Binder substitutions against an actinomycete Mrr domain

Target, a type IV restriction endonuclease Mrr domain-containing protein from Actinomycetes: MLANYAPEGFWSFMRTHYQADFIVVDPKNYRKQVGKPEVLQVANYLTQHGTGLFGMIMTRVGADKSAEWTCREQWILHNKMIIILNDADVQQMLTAKGVGEEPSTVVRQAIEQFRLRI

Starting binder, an 85-residue minibinder: GIEVRRLPGGYVRIRIPKRDLTGRDEEEAVDLFVLAAVKYRRSRKDDPDSRIAVSQGPRRPYLTFDLPAAAARILLRLLREAARQ

The predicted pose of the binder on its target:
């Protein structure tokens, strides 16, 4: 699986398969789970400010069920992939960079887990 | 080279001409953008409306990053460190 996109790179793969020409990141530092409104804010920003269909919300403790359902709806109904990362994911990206590995591996894994739930 | 311009609302636009990048350098730049967002998040207390973005479309001649000034300083530092290799 990793070898299948290595020649083109992860972000090039994202452009081709998820229309990630414009990527939004929302770096939240809430002590509470993010909810539906935070997901919709990213979805609206993608619509208003770009032609891309990919965004990420960085969170401390992840998303509640309403936010998770909203991400599913955005993907199924609008082809917008909005991935929610928690502190463990964020720490893994910092650790990967520190040992010379690609932080994008964490994003790839989050996308795979998201797709398993659809 | 790297081009830097101020935008309204305390945002900064960083552009890197794609002609100056290999495909691997382009991938690394987007990785560094994600890491800059991670580091920027850690320096914040609460969430103002501070979404950050990159445009990496294949028909555009630049990688273009729009981010708050503080996040932009982090990204520039990371890009400079990567270039010293």
């Amino acid at each position: 699986m990793l070898a299948n996109y290595a020649p083109e790179g992860f972000w090039s793969f994202m452009r081709t398969h998820y229309q990630a020409d414009f990527i939004v990141v929302d770096p939240k530092n809430y002590r509470k789970q993010v909810g539906k409104p935070e997901v919709l804010q990213v979805a609206n920003y993608l619509t208003q400010h770009g032609t891309g269909l990919f965004g990420m919300i960085m969170t401390r403790v992840g998303a509640d069920k309403s936010a998770e359902w909203t991400c599913r709806e955005q993907w199924i109904l609008h082809n917008k992939m909005i991935i929610i990362l928690n502190d463990a994911d964020v720490q893994q990206m910092l650790t990967a960079k520190g040992v010379g590995e690609e932080p994008s591996t964490v994003v790839r894994q989050a996308i795979e887990q998201f797709r398993l739930r659809i | 080279g790297i081009e830097v311009r101020r935008l309204p609302g305390g945002y900064v636009r960083i552009r890197i001409p794609k002609r100056d990048l290999t495909g691997r350098d382009e991938e690394e730049a987007v990785d560094l953008f994600v890491l800059a967002a991670v580091k920027y998040r850690r320096s914040r207390k609460d969430d103002p409306d501070s979404r950050i973005a990159v445009s990496q479309g294949p028909r555009r001649p630049y990688l273009t990053f729009d981010l708050p000034a503080a996040a932009a300083r982090i990204l520039l530092r990371l890009l400079r460190e990567a270039a010293r290799q």

The binder's first helix lay across target W11 and a hydrophobic patch of M58, V90, M93 and L94, while its third strand paired with the target strand at I23 and V25. All structures and binding effects here were computed, not measured.

Mutant 1 combined E27F and A53S. Binder E27 had hydrogen-bonded to the backbone of target F10, W11 and S12, and A53 had rested on target F22. Predicted affinity was compromised. S53 kept its contact, but F27 merely packed around target W11, probably a poor trade for a carboxylate capping the start of a target helix.

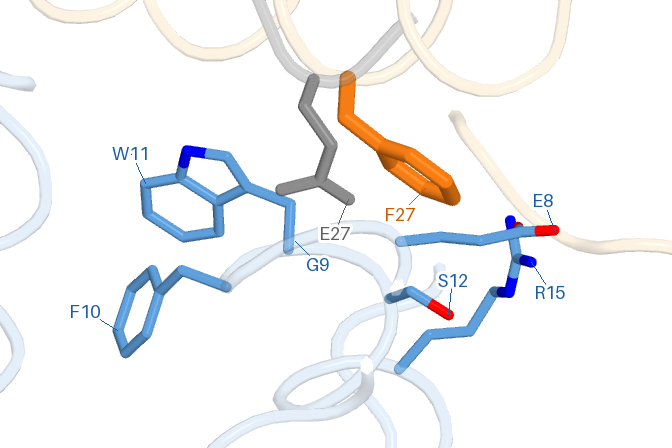
E27F near target F10, W11 and S12, with the old side chain gray, the new one orange and target residues blue. Here and below, any dashes link polar atoms that lie close in one sampled model; a bond that most other predictions lack is treated as absent in the text.

Mutant 2 carried F33L, R42F and V54I, whose original residues had touched target V25, L94 and I23, respectively. The modelled binder became less sticky. F42 added target V90, but L33 lost steady contact and I54 only grazed I23, suggesting looser packing along the target strand.

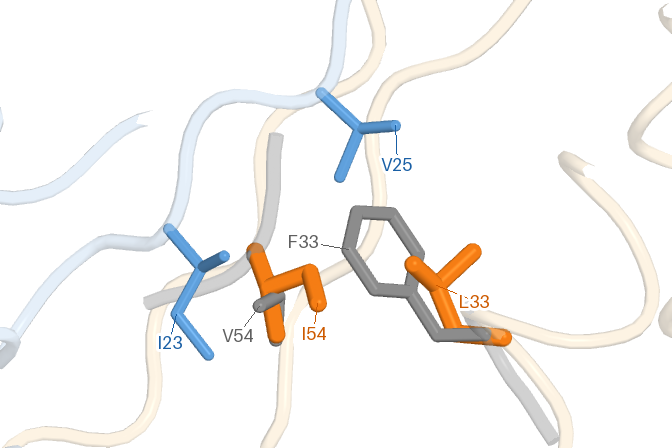
V54I and F33L with target I23 and V25.

Mutant 3 introduced V34L, S50A and Q56H. Binder V34 had packed against target W11 and M93, S50 had brushed P27, and Q56 had hydrogen-bonded to W11, R15, A20 and D21. Predicted binding rose, and this became the working design. L34 reached target M56 in place of M93, H56 kept most of the glutamine's bonds, and A50 stayed peripheral. Leucine may have filled the hydrophobic surface better, though no substitution was isolated.

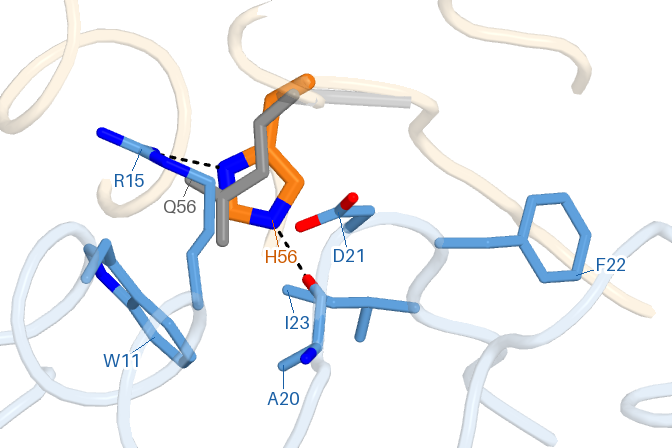
Q56H among target W11, R15, A20 and D21.

Mutant 4 made E27K, R42M and I52K, changing the helix cap, a marginal contact with target L94, and a strand residue lying on target P27. Against the working design, it conferred greatly diminished predicted binding. K27 and K52 formed salt bridges with target E102 and D26, and M42 touched little. The bridges apparently could not replace the lost cap and backbone pairing with target V25.

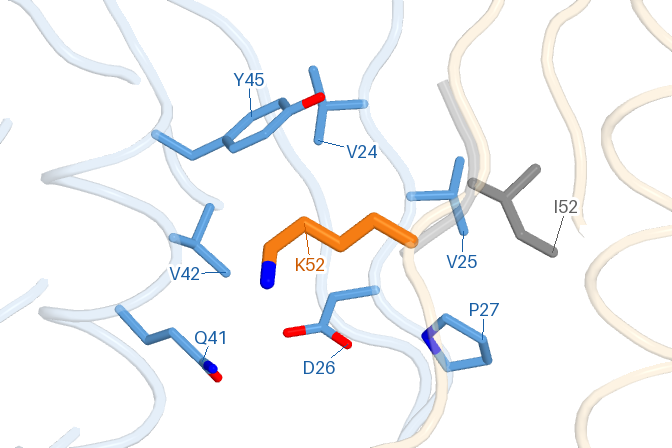
I52K near target V25, D26, P27 and Y45.

Mutant 5 comprised V30W, R51I and A53M, at positions that had packed on target W11, on V24 and Y45, and on F22, respectively. The computed outcome was strongly negative. W30 gained target I23, but I51 and M53 only skimmed the target strand, which added bulk may have held at a distance.

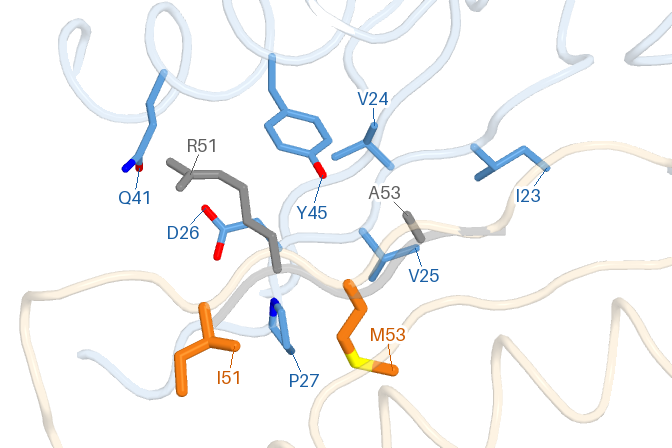
R51I and A53M beside target I23, V24, V25 and Y45.

Mutant 6 paired R41Q with S55D. Binder R41 had contacted target P27 through N29, M58, T59 and V90 and formed a salt bridge with D87, while S55 had grazed D21 and F22. Predicted affinity improved, and both substitutions entered the working design. Q41 kept hydrogen bonds to target K28 and N29, D55 remained marginal, and binder R42 now paired with D87. A smaller neutral residue may have fitted better near the basic target K28 and R60, though S55D could have contributed.

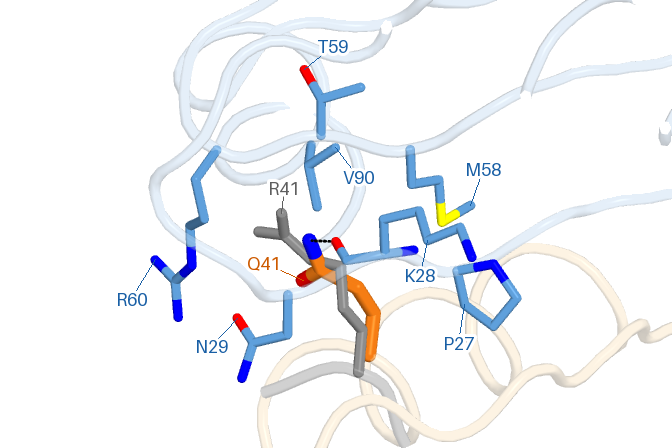
R41Q with target P27, K28, N29, M58 and R60.

Mutant 7 held E27L, A37R and Y40M, replacing the cap and the residues against target M58 and P27. It was predicted to be far less sticky, and no reliable bound arrangement emerged. Leucine cannot cap a helix, and arginine may have crowded a space that fitted alanine.

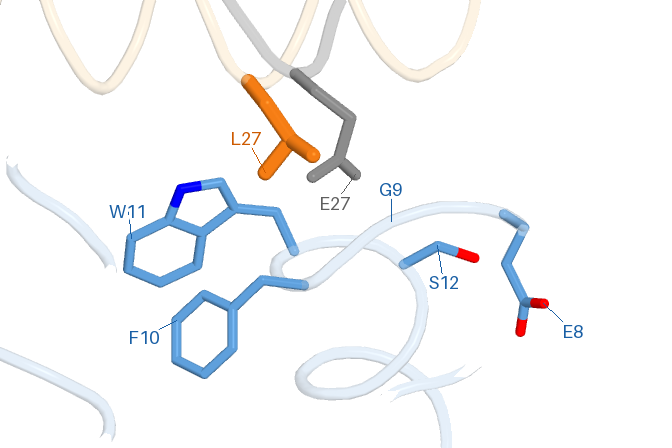
E27L laid onto the earlier design's pose, near target F10, W11 and S12.

Mutant 8 joined L34E and I52L. Binder L34 had nestled among target W11, M56, M93 and P103, and I52 had paired with V25 and touched P27. Predicted binding dropped steeply, leaving the binder's placement uncertain. A charge buried in hydrophobic surroundings seemed the likelier cause.

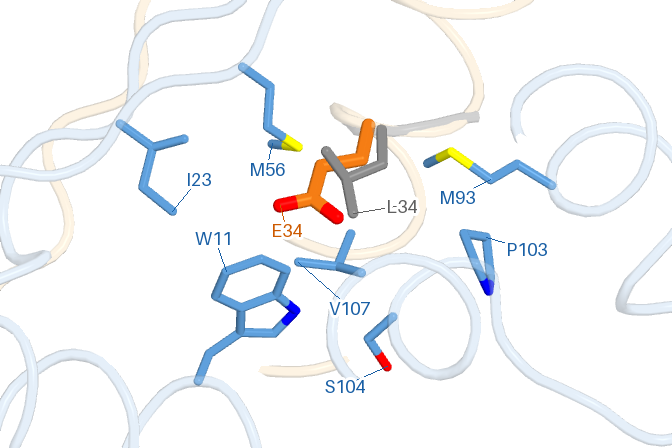
L34E laid onto the earlier design's pose, among target W11, M56, M93 and P103.

Mutant 9 made E27D and E28P, at the cap and a neighbor that scarcely reached target K97. These conferred sharply diminished binding in the model. D27 bonded to target F10 and W11 but missed S12, and P28 made no lasting contact. The shorter acid may have weakened the cap, and proline may have disturbed the binder's helix.

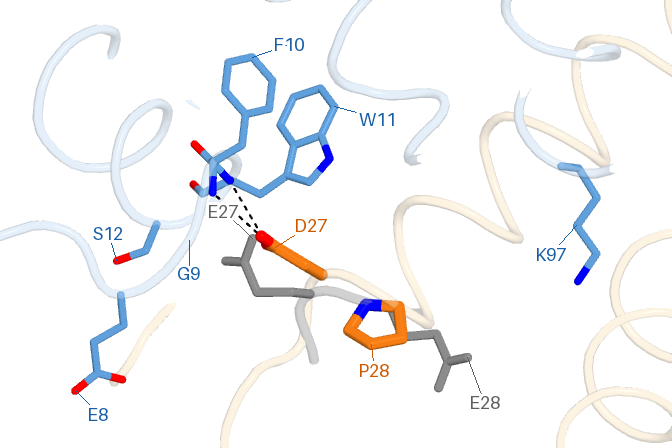
E27D and E28P with target F10, W11, S12 and K97.

Mutant 10 carried F33Q and R44W. Binder F33 had covered target V25, and R44 had hydrogen-bonded to P27 and N29. The computed result was heavily negative, with no dependable docking. Losing either the aromatic packing or the arginine's grip on the target loop could have been responsible.

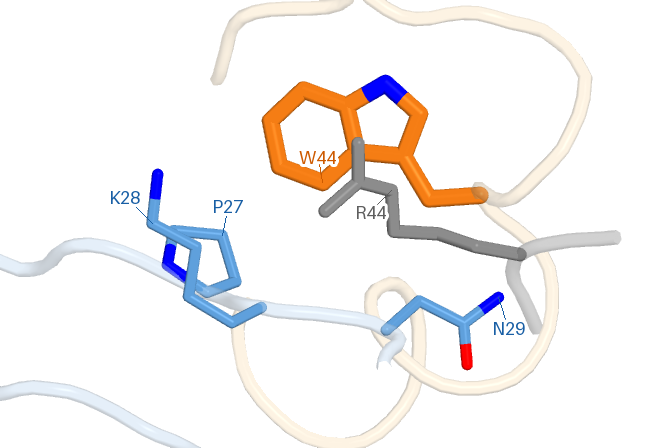
R44W beside target P27, K28 and N29.

Mutant 11 combined L34I, R42N and H56L. Besides L34's hydrophobic contacts, these sites had supplied R42's bonds to target D87 and Q91 and H56's to R15, A20 and D21. Predicted affinity was severely compromised. I34 touched only target W11, N42 bonded only to R60, and L56 kept the D21 backbone pairing but lost the other hydrogen bonds. The losses probably compounded.

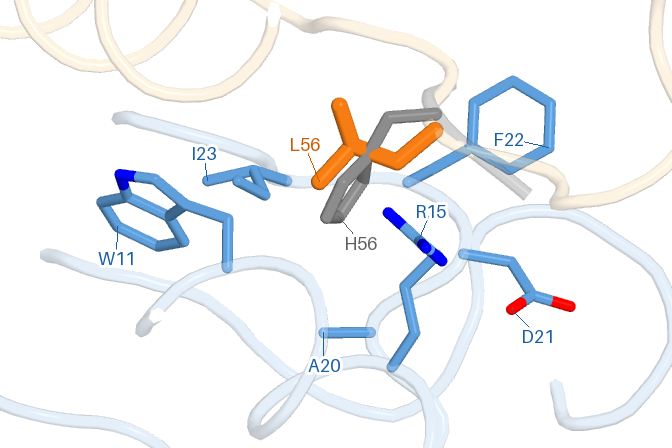
H56L with target R15, A20, D21 and I23.

Mutant 12 introduced D47S, R51P and H56R. Binder D47 had contacted target K28 through Y30, R51 had met V24, Q41 and Y45, and H56 had bonded around R15. Modelled stickiness was about unchanged, and the working design stood. S47 and P51 lost contacts, while R56 bonded to the backbone of target W11 and A20, perhaps offsetting repulsion from R15.

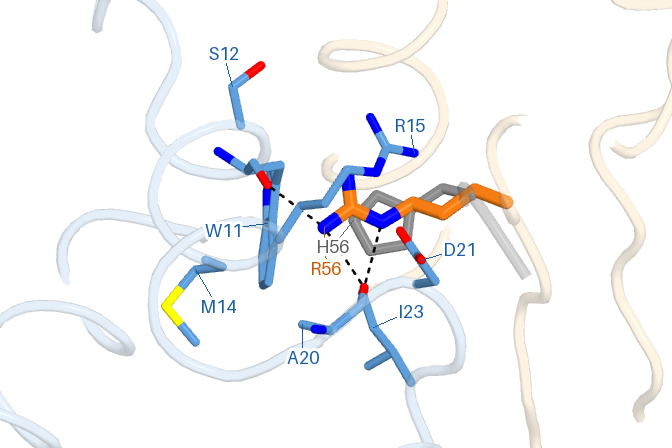
H56R near target W11, R15, A20 and D21.

Mutant 13 comprised L35E, R42K and H56F, whose predecessors had engaged target L94, D87 and Q91, and the R15 region, respectively. Predicted binding dropped. E35 left L94, K42 kept only the D87 bridge, and F56 packed widely but made fewer hydrogen bonds. Any of these losses could have mattered.

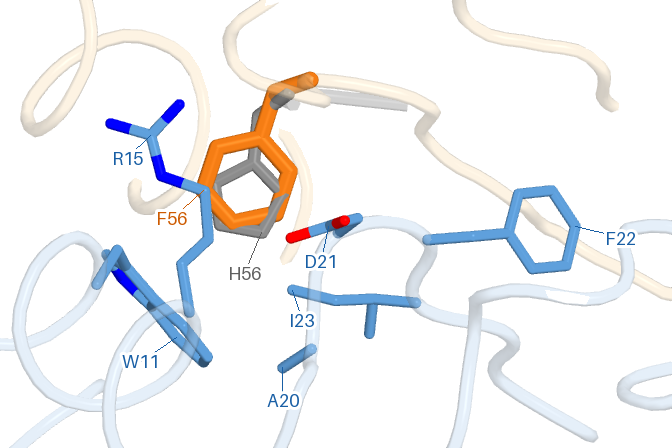
H56F among target W11, R15, A20 and I23.

Mutant 14 made I52L and the reversions D55S and H56Q, at residues lying by target V25 and P27, by D21 and F22, and by R15. It conferred essentially no change in predicted binding and was not adopted. L52 and S55 matched the old contacts, and Q56 still bonded to target R15, A20 and D21. This tolerance of I52L pointed to L34E as the problem in mutant 8.

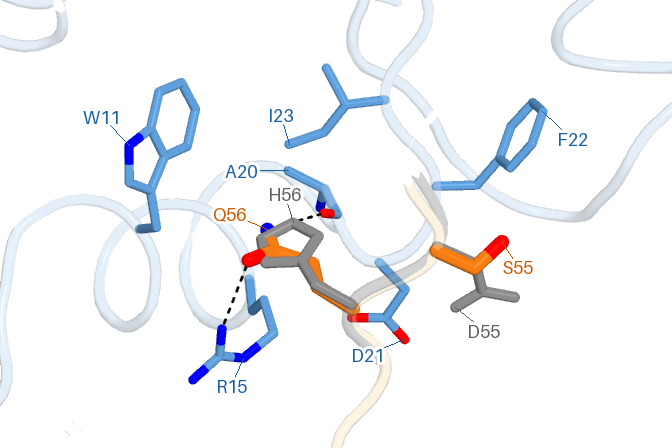
H56Q and D55S with target R15, A20, D21 and F22.

Mutant 15 paired R51L and G57A. Binder R51 had packed on target V24 and Y45 and bonded to Q41, and G57 had made a backbone bond with D21. The computed outcome was flat, so the working design stayed. L51 kept the packing without the hydrogen bond, and A57 added contact with target D21. Position 51 apparently did not need a charge.

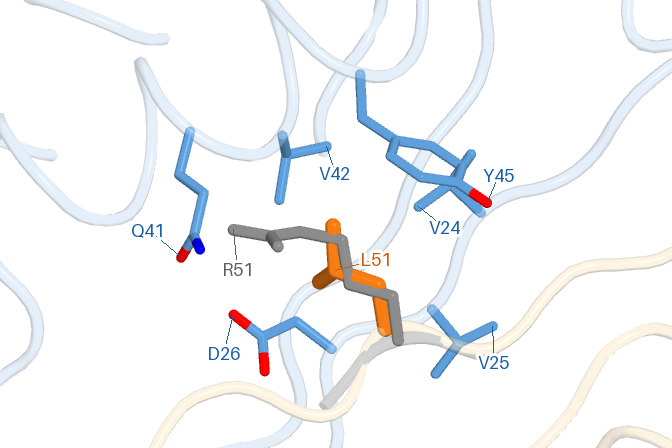
R51L near target V24, D26, Q41 and Y45.

Mutant 16 combined P48R and I52L. Binder P48 had made no stable contact, and I52 had lain against target V25 and P27. Predicted affinity improved, and both were kept. R48 also stayed clear of the target and L52 reproduced the isoleucine's contacts, so the interface did not explain the gain.

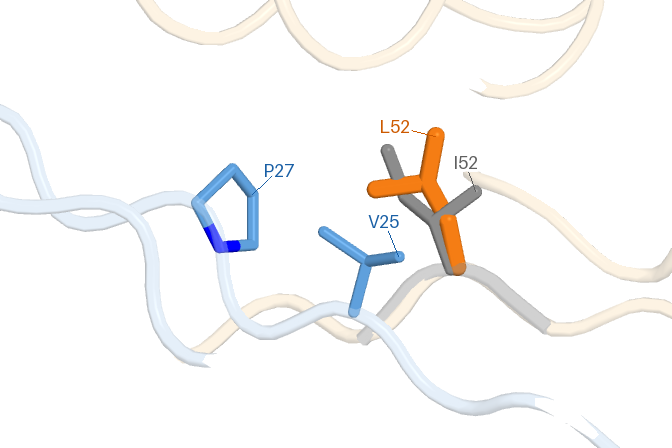
I52L with target V25 and P27.

Mutant 16 was the best design overall, carrying V34L, R41Q, P48R, S50A, I52L, S55D and Q56H. It was predicted to bind far better than the start, with a confidently modelled interface.

Final binder: GIEVRRLPGGYVRIRIPKRDLTGRDEEEAVDLFLLAAVKYQRSRKDDRDARLAVDHGPRRPYLTFDLPAAAARILLRLLREAARQ

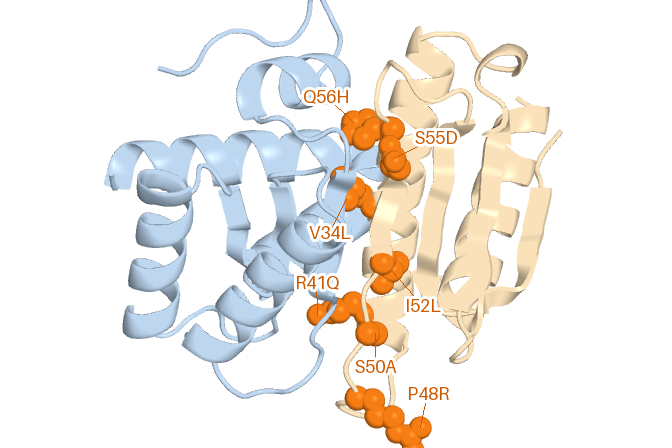
The final complex, with the target pale blue, the binder pale orange and side chains that differ from the start as orange spheres.

The predictions favored a binder with glutamate at 27 to cap the target helix at F10 through S12, leucine at 34 among target W11, M56, M93 and P103, and phenylalanine at 33 over target V25. Binder L35, A37 and V38 covered the neighboring hydrophobic patch, while Q41, R42 and R44 supplied polar bonds to the target's P27 through N29 loop, D87 and Q91. The binder strand did best with its backbone pairing intact, using leucine or isoleucine at 52, alanine at 53 and valine at 54. Position 56 suited a hydrogen-bonding side chain (histidine, glutamine or arginine), and 47, 51 and 55 appeared more forgiving.

Because substitutions always came in groups, each preference remained an inference. The models argued against replacing the cap, putting charges at binder positions 34, 35, 37 or 52, adding bulk at 53 or 54, and making 56 purely hydrophobic.